# Sequence changes in a nanobody designed against a Burkholderiales Sel1 repeat family protein

Target sequence: MKPRHLAAVLLLGCASAFAADKVPLPSSQELAKLYSEDQADRSGGPGAKIDWNAVSLRDEQRELRVKQLLAAGPLGGGEAYYHAAMVLQHASEPDDYLLAHDLCVIAISKGEPKAKWLAAASLDRYLISIARPQRYGTQFRGTNNHPPRLAPIDPTVSDTLRQELDVPTLAEAKLKEADMVKFFEKAQANKTTR

Starting nanobody, numbered sequentially along the chain: QVQLQESGGGLVQAGGSLRLSCAASGSITNFKYQGWYRQAPGKQRELLASIFQSGNTRYADSVKDRFTISRDNAKNTVYLQINSLKPEDTAVYYCNSVLPPYSYLTLEYWGQGTQVTVSS

This is the structural model for those sequences.
């Protein structure tokens, strides 16, 4: 009866496999995956058949995971912060949009220019979520089968500020609104005609 | 698609209470957030309360401690309990439900409203 010698050998083997199994994916690599999943849930454009119940659940899970990674330490380079911000600005609560904006500031400071538009968008979502006018005009609302409309805008924000953040001018945003209205009206006409 | 229908409004004496309901019909049951608003004649629509996907809530200061938002997921219904009513609470009350955002576009649904009238 010599089970103790076998146990010692097994413990050494377990330690080696244990060390290999404990190496987590880098936070930046995991954030890139979360970002890709977030974007895939939204592919197909306006009018695509999206399972909103499923997307809502996946958004919530991704949000919680990003917050866990933030609590564990720095996320990495500017692109990692940009990916985290994209996930968080799809959350639901005002403080999550504000946190997403903070992450965009960090991403920009780390040299990630893609975060410029997202910094404007996350702030606009924050303001709208607390019933205040958006600043940059990045957000549109579709209501009750009515055409999408640009959400109310603070008129004091200049196009210079928009352009520095890679946001279209107000005139361009209104042209986009008009295009969405035309698309919506064509879709409605097709449904009401035989 | 989603249709929202408010109910539970009516005429009530000052100091009274009402429970407003917002029932959602359709296939969507997992909204990003839902809210209650009111609009008195000649005034802008005012956000009163929000309930988020997490179950967390947020209230306007004007109604904090008198109004309570809640949700019954099984019935796909959001409630607003409105207590200690005052004549200035007289308004049409609306609910909304908001879907996950889609880049620059967010889809949302509104009910037709329910009238609350508070007599002095």
């Amino acid at each position: 009866m010599k089970p103790r010698h076998l146990a010692a050998v097994l413990l050494l083997g377990c330690a080696s496999a244990f060390a290999a199994d404990k190496v987590p994916l880098p936070s930046s690599q995991e954030l890139a995956k979360l970002y890709s999943e977030d974007q895939a849930d939204r592919s197909g454009g306006p009018g695509a058949k999206i399972d909103w119940n499923a997307v809502s659940l996946r958004d919530e899970q991704r949000e919680l995971r990003v917050k866990q990674l933030l609590a564990a330490g720095p996320l990495g380079g500017g692109e990692a912060y940009y990916h985290a911000a994209m996930v968080l600005q799809h959350a639901s609560e005002p403080d999550d949009y504000l946190l997403a904006h903070d992450l965009c500031v960090i991403a920009i400071s780390k040299g990630e220019p893609k975060a410029k538009w997202l910094a404007a968008a996350s702030l606009d979502r924050y303001l709208i979520s607390i019933a205040r006018p958006q600043r940059y005009g990045t957000q549109f609302r579709g209501t009750n089968n009515h055409p999408p409309r640009l959400a109310p805008i603070d008129p004091t924000v200049s196009d210079t500020l928009r352009q520095e953040l890679d946001v279209p001018t107000l005139a361009e945003a209104k042209l986009k609104e008009a295009d969405m209205v035309k698309f919506f009206e064509k879709a409605q006409a097709n449904k009401t005609t035989r | 698609q989603v249709q929202l229908q408010e109910s539970g409004g009516g005429l009530v004496q000052a100091g009274g209470s009402l429970r407003l309901s917002c029932a959602a019909s359709g296939s969507i049951t997992n909204f990003k957030y839902q809210g209650w608003y009111r609009q008195a004649p000649g005034k802008q629509r005012e956000l009163l309360a929000s309930i988020f996907q997490s179950g967390n809530t947020r209230y306007a200061d004007s109604v904090k401690d008198r109004f309570t938002i809640s949700r019954d997921n099984a019935k796909n219904t959001v409630y607003l309990q409105i207590n200690s009513l005052k004549p200035e609470d007289t308004a049409v009350y609306y609910c909304n439900s908001v879907l996950p955002p889609y880049s620059y576009l967010t889809l949302e649904y509104w009910g037709q409203g329910t009238q609350v009238t508070v007599s002095s």

All structures and outcomes were computed rather than measured, with each change judged from its predicted interface.

## K32L

Evaluation of K32L suggested much poorer binding to the target. In the starting design, K32 of CDR1 formed a salt bridge with target D59, hydrogen-bonded to the backbone of target H90 and lay against target A91 and S92. Leucine touched target S92 and Y97 but could make neither polar interaction. Nonpolar contact was apparently a poor substitute for the lysine's charged tip, and the change was dropped.

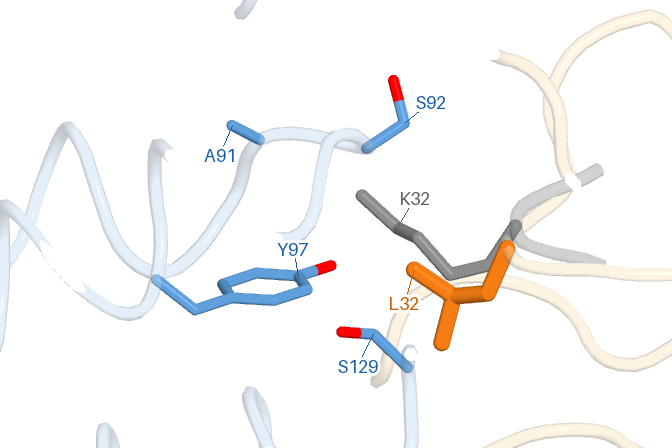
K32L near target A91, S92 and Y97, with the old binder laid onto the new pose, the old side chain gray, the new one orange and target residues blue. Here and below, any dashes link polar atoms that lie close in one sampled model; the description keeps to bonds found in a majority of the models.

## Y102Q

In the Y102Q mutant, predicted recognition of the target roughly equalled that of the starting design. The CDR3 tyrosine had spread across target R42, G45, P46, I50 and W52. Glutamine kept only the last two, while its backbone gained a hydrogen bond to target R125. That bond may have offset the smaller footprint, but with no net gain the tyrosine stayed.

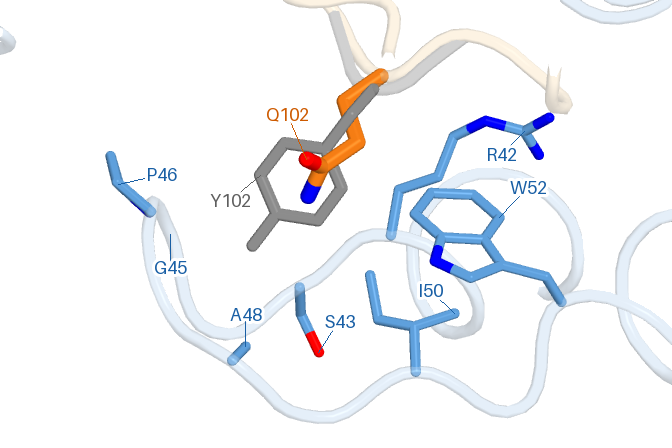
Y102Q with target R42, G45, P46, I50 and W52.

## I28V

I28V had no clear effect on modelled binding. Isoleucine and valine both rested against target W52 from this CDR1 position, so the contact survived the loss of one carbon. The starting design remained the reference.

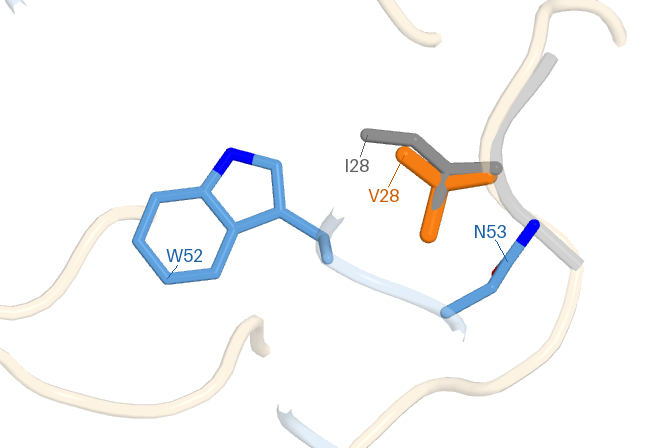
I28V beside target W52 and N53.

## L105I

With L105I installed, the nanobody was expected to be an equivalent binder. In CDR3, L105 had contacted target P46, F140, R141 and P148, whereas isoleucine leaned on target M180 instead. The site seemed to accept a different arrangement of the same hydrophobic bulk. Leucine was retained.

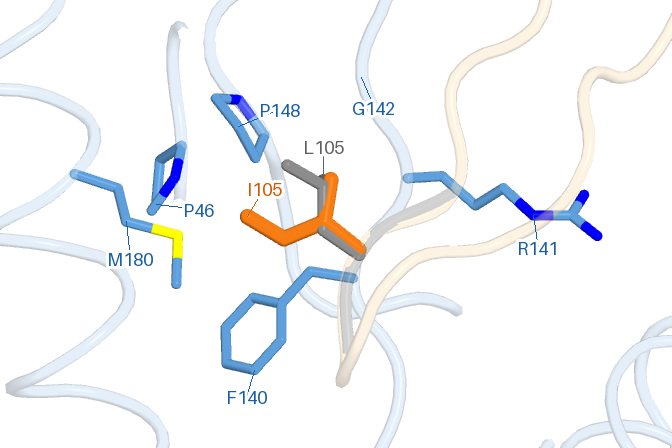
L105I among target P46, F140, R141, P148 and M180.

## L105S

The model suggested that L105S left affinity far lower than before. Serine only grazed target F140, P148 and M180, and farther away binder Q53 lost its contacts with target S56 and E60. Set beside the isoleucine result, this implied that a small polar side chain could not cover the largely nonpolar surface. The change was discarded.

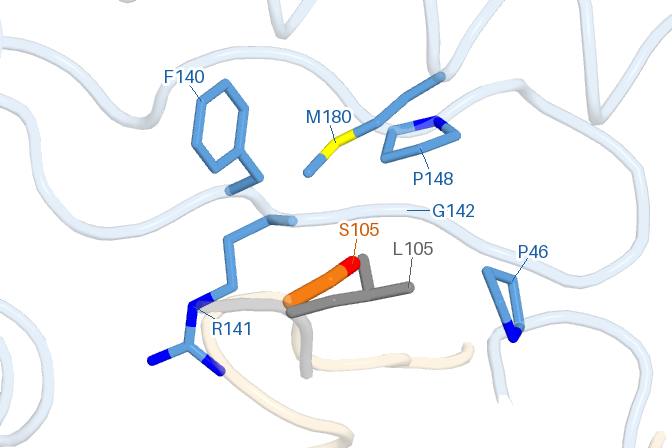
L105S with target F140, P148 and M180.

## Y104W

After Y104W, the nanobody was predicted to hold the target more tightly than the starting design did. Y104 in CDR3 had made a backbone-to-backbone hydrogen bond with the target strand at F140 and touched target F140, K176 and M180. Tryptophan preserved the bond and the F140 and M180 contacts, giving up K176 but reaching target P46 and W117. Its larger ring system probably filled this hydrophobic site more completely.

Contacts also shifted in CDR1, where binder Y33 traded a hydrogen bond to target R141 for contact with target S129. The Y104W mutant became the best design so far and the basis for the next changes.

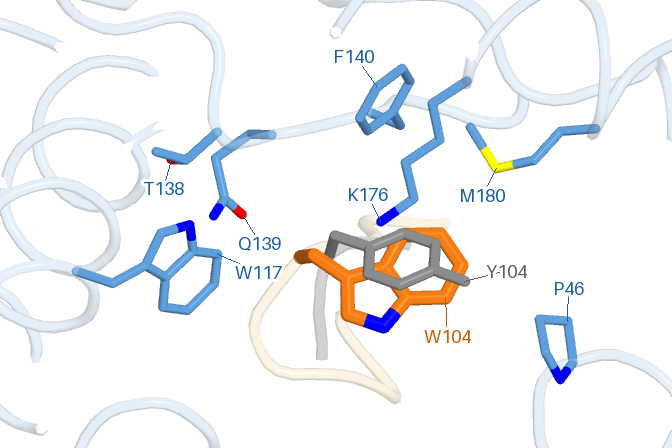
Y104W among target P46, W117, F140, K176 and M180.

## Q53K

Evaluation of Q53K pointed to essentially unchanged binding. Binder Q53, in CDR2, had hydrogen-bonded to both the backbone and side chain of target S56 and lain against target E60. Lysine gave up those bonds for a salt bridge with E60. The exchange appeared to be about even, so glutamine was kept.

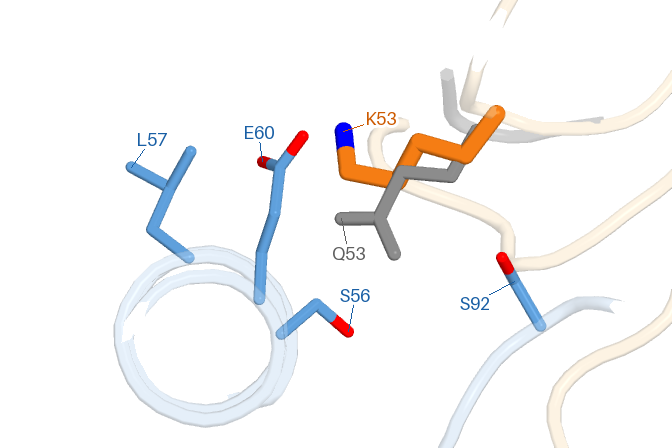
Q53K near target S56 and E60.

## Y102V

In the Y102V mutant, computed recognition was poorer than in the best design so far. Valine touched the same target residues that tyrosine did in this background: R42, G45, P46 and W52. However, hydrogen bonds to the backbone of target G45 and to target R125 disappeared. A short, branched side chain may have supported this part of CDR3 less well, and it was not adopted.

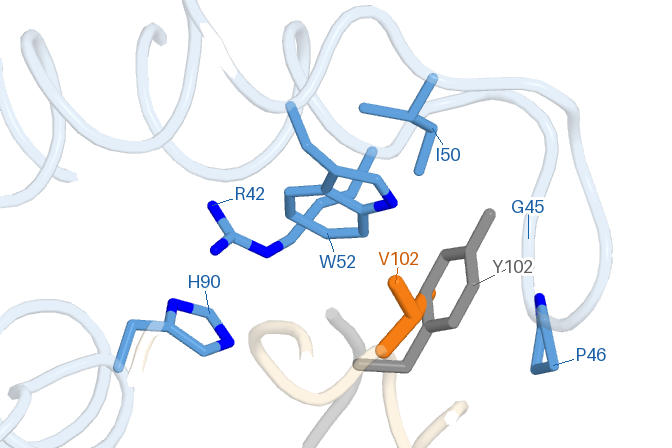
Y102V with target R42, G45, P46 and W52.

## L105Q

L105Q severely impaired predicted binding. Alongside W104, binder L105 had rested on target F140 and P148, with its backbone hydrogen-bonded to target R125. Glutamine retained only the P148 contact. Since glutamine is close to leucine in size yet fared badly, as serine had, the position seemed to require hydrophobic character as well as bulk. Leucine again stayed.

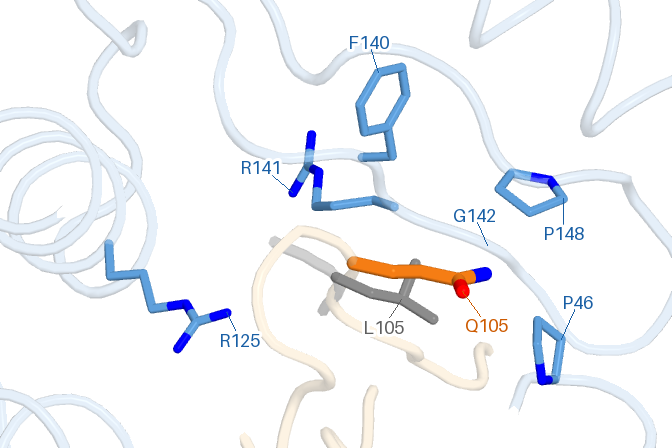
L105Q near target R125, F140 and P148.

## K32Q

With K32Q installed, the nanobody was expected to be a far inferior binder. Glutamine kept the lysine's hydrogen bond to the backbone of target H90 and added others to target Y97 and the backbone of A91, but it could not form the salt bridge with target D59. Both a nonpolar and a neutral polar replacement had now fared very poorly, which pointed to the charge pair as the important feature. K32 was retained.

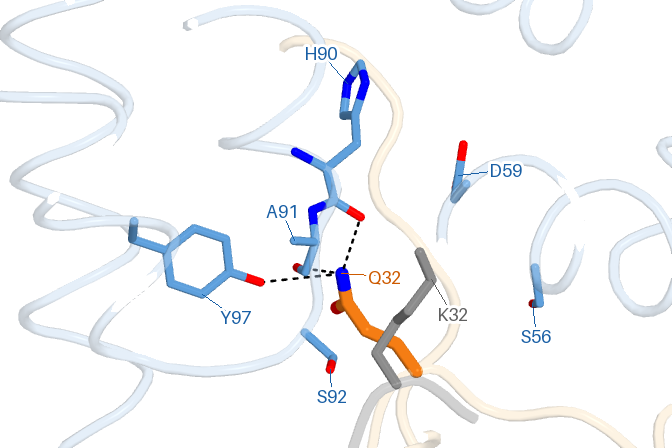
K32Q with target D59, H90, A91 and Y97.

## F52L

The model placed the affinity of F52L below that of the best design so far. Binder F52, in CDR2, had lain across target E93 and P94, while leucine reached only E93. Aromatic faces sit well against proline rings, so losing P94 plausibly explained the decline, although several CDR1 contacts also shifted. The change was rejected.

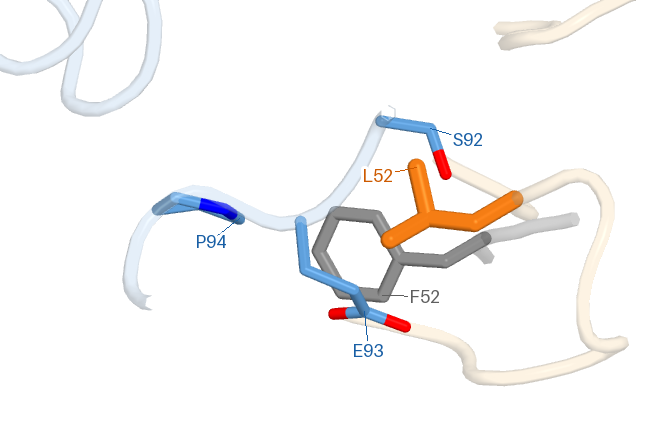
F52L beside target S92, E93 and P94.

## L99V

After L99V, the nanobody's predicted hold on the target was looser. L99 in CDR3 had touched target W52, whereas the shorter valine made no consistent contact with the target. Neighbouring binder P100 also lost its contact with target R125, so the cost may have reflected altered loop positioning as well as reduced reach. Leucine was kept.

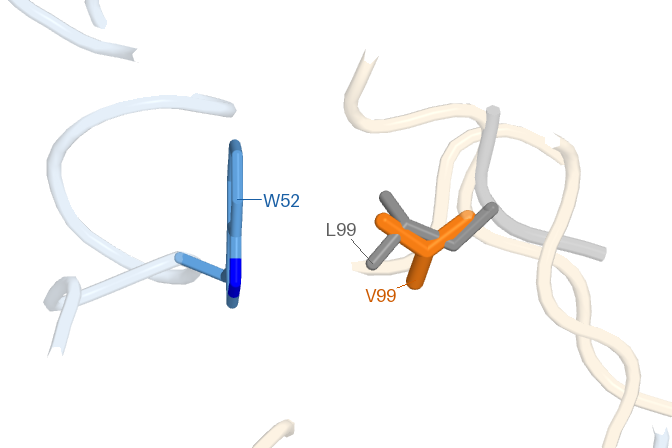
L99V and target W52.

## Y102Q revisited

Evaluated in the Y104W background, Y102Q suggested poorer binding. Glutamine kept contact with target R42 and W52 and hydrogen-bonded to the R42 backbone, but lost the tyrosine's contacts with target G45 and P46. The backbone bond to target R125, a gain in the earlier glutamine mutant, was already present with tyrosine here and so perhaps offered no compensation. A change tolerated in one background thus carried a cost in another, and tyrosine remained.

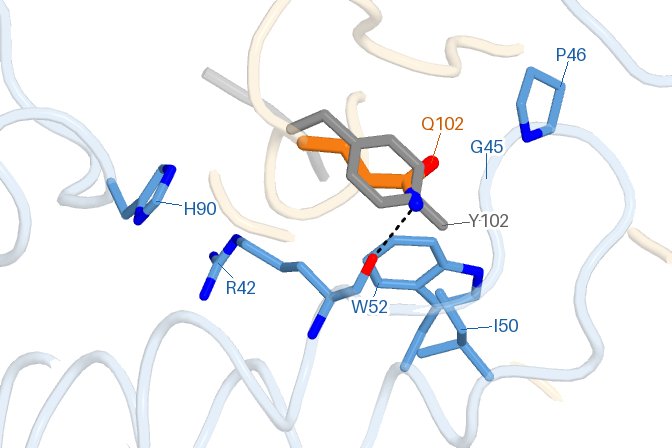
Y102Q with target R42, G45, P46 and W52.

## P100L

P100L improved predicted binding over the best design so far. This CDR3 proline had touched only target R125. Leucine kept that contact, extended to target Y97 and made a backbone hydrogen bond with target R42. Its longer nonpolar side chain probably suited the Y97 ring, and removing proline may have let the loop settle differently.

The gain came even though binder K32 moved close to the like-charged target R42 and binder L99 lost touch with target W52. That L99 contact was therefore dispensable, at least in this setting. Y104W/P100L became the best design so far.

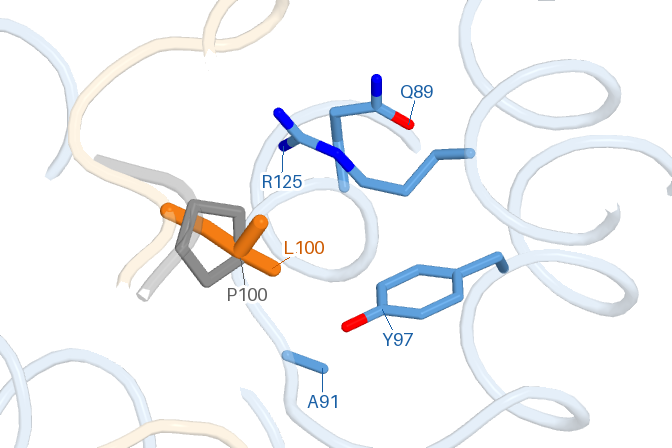
P100L near target Q89, A91, Y97 and R125.

## Q53K revisited

With Q53K installed on Y104W/P100L, the nanobody was expected to bind about equally well. Lysine lost the glutamine's hydrogen bond to the backbone of target S56 and still lay against target E60, this time without a salt bridge. Neither polar interaction seemed decisive across the two backgrounds, and the change was again left out.

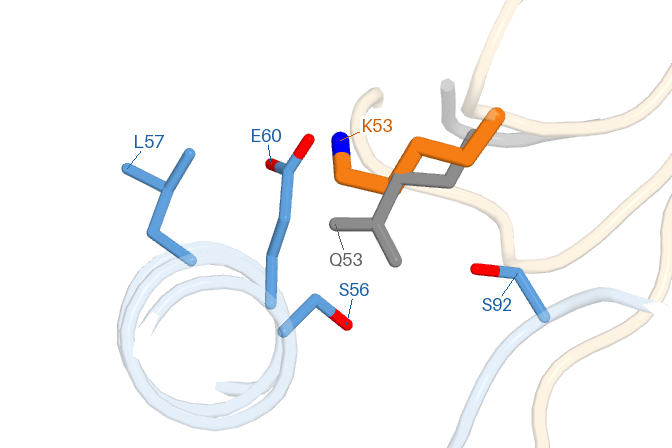
Q53K beside target S56, L57 and E60.

## Y109F

The model suggested that Y109F left affinity where it was. This CDR3 tyrosine had only brushed target N144, and phenylalanine sat against it more firmly. The hydroxyl apparently contributed little at this edge of the interface, and the change was not carried forward.

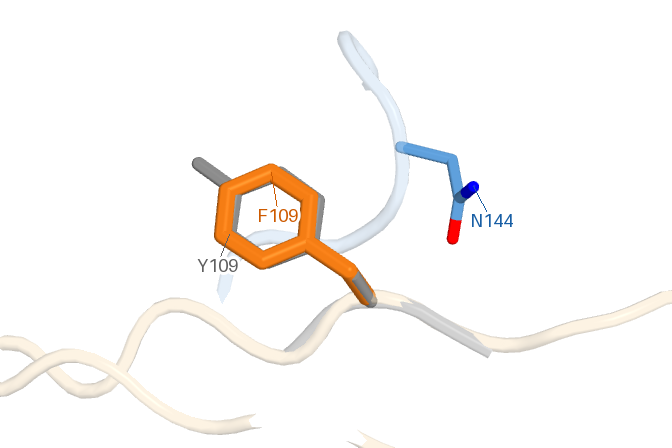
Y109F next to target N144.

## T29N

After T29N, the predicted hold on the target was about as tight as in the best design so far. At this CDR1 position, threonine and asparagine each hydrogen-bonded to target N53 through both backbone and side chain. Either small polar residue appeared to serve, and threonine was kept.

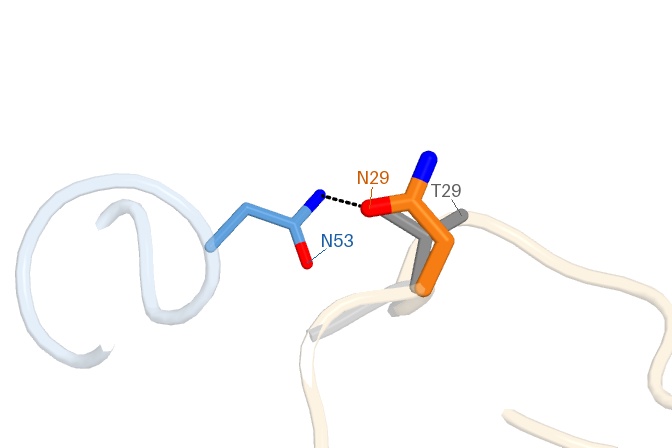
T29N and target N53.

## The final design

The best design overall was Y104W/P100L, which was predicted, with a confidently modelled interface, to bind far better than the starting nanobody.

Final sequence: QVQLQESGGGLVQAGGSLRLSCAASGSITNFKYQGWYRQAPGKQRELLASIFQSGNTRYADSVKDRFTISRDNAKNTVYLQINSLKPEDTAVYYCNSVLLPYSWLTLEYWGQGTQVTVSS

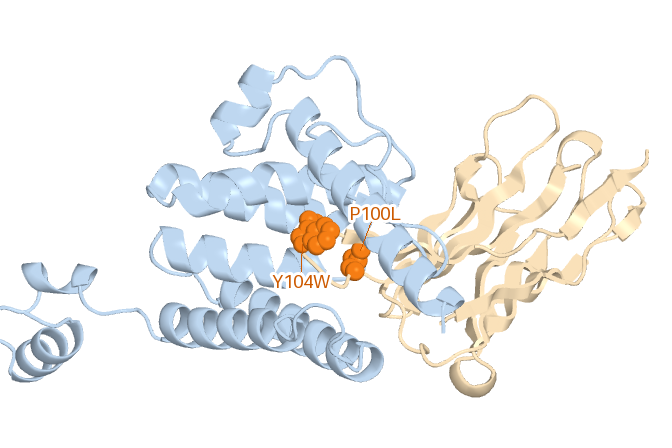
The final complex, with the target pale blue, the binder pale orange and the changed side chains L100 and W104 as orange spheres.

## What the target favored in a binder

The predictions favored substantial hydrophobic side chains in CDR3: tryptophan at binder position 104 against target W117, F140 and M180, and leucine at 100 against target Y97 and R125. Position 105, near target F140 and P148, accepted leucine or isoleucine. Around these side chains, the backbone of binder residues 104, 106 and 108 paired with the target strand at F140 and G142. Tyrosine was the safest choice at binder 102, beside target R42, and leucine was preferred to valine at 99.

Outside CDR3, the predictions strongly favored lysine at binder 32, paired with target D59, and preferred phenylalanine to leucine at binder 52, over target P94. Binder positions 28, 29, 53 and 109 tolerated the substitutions tried without clear benefit. The changes most to be avoided were removing the charge at 32 and placing a polar residue at 105, both of which sharply reduced predicted binding.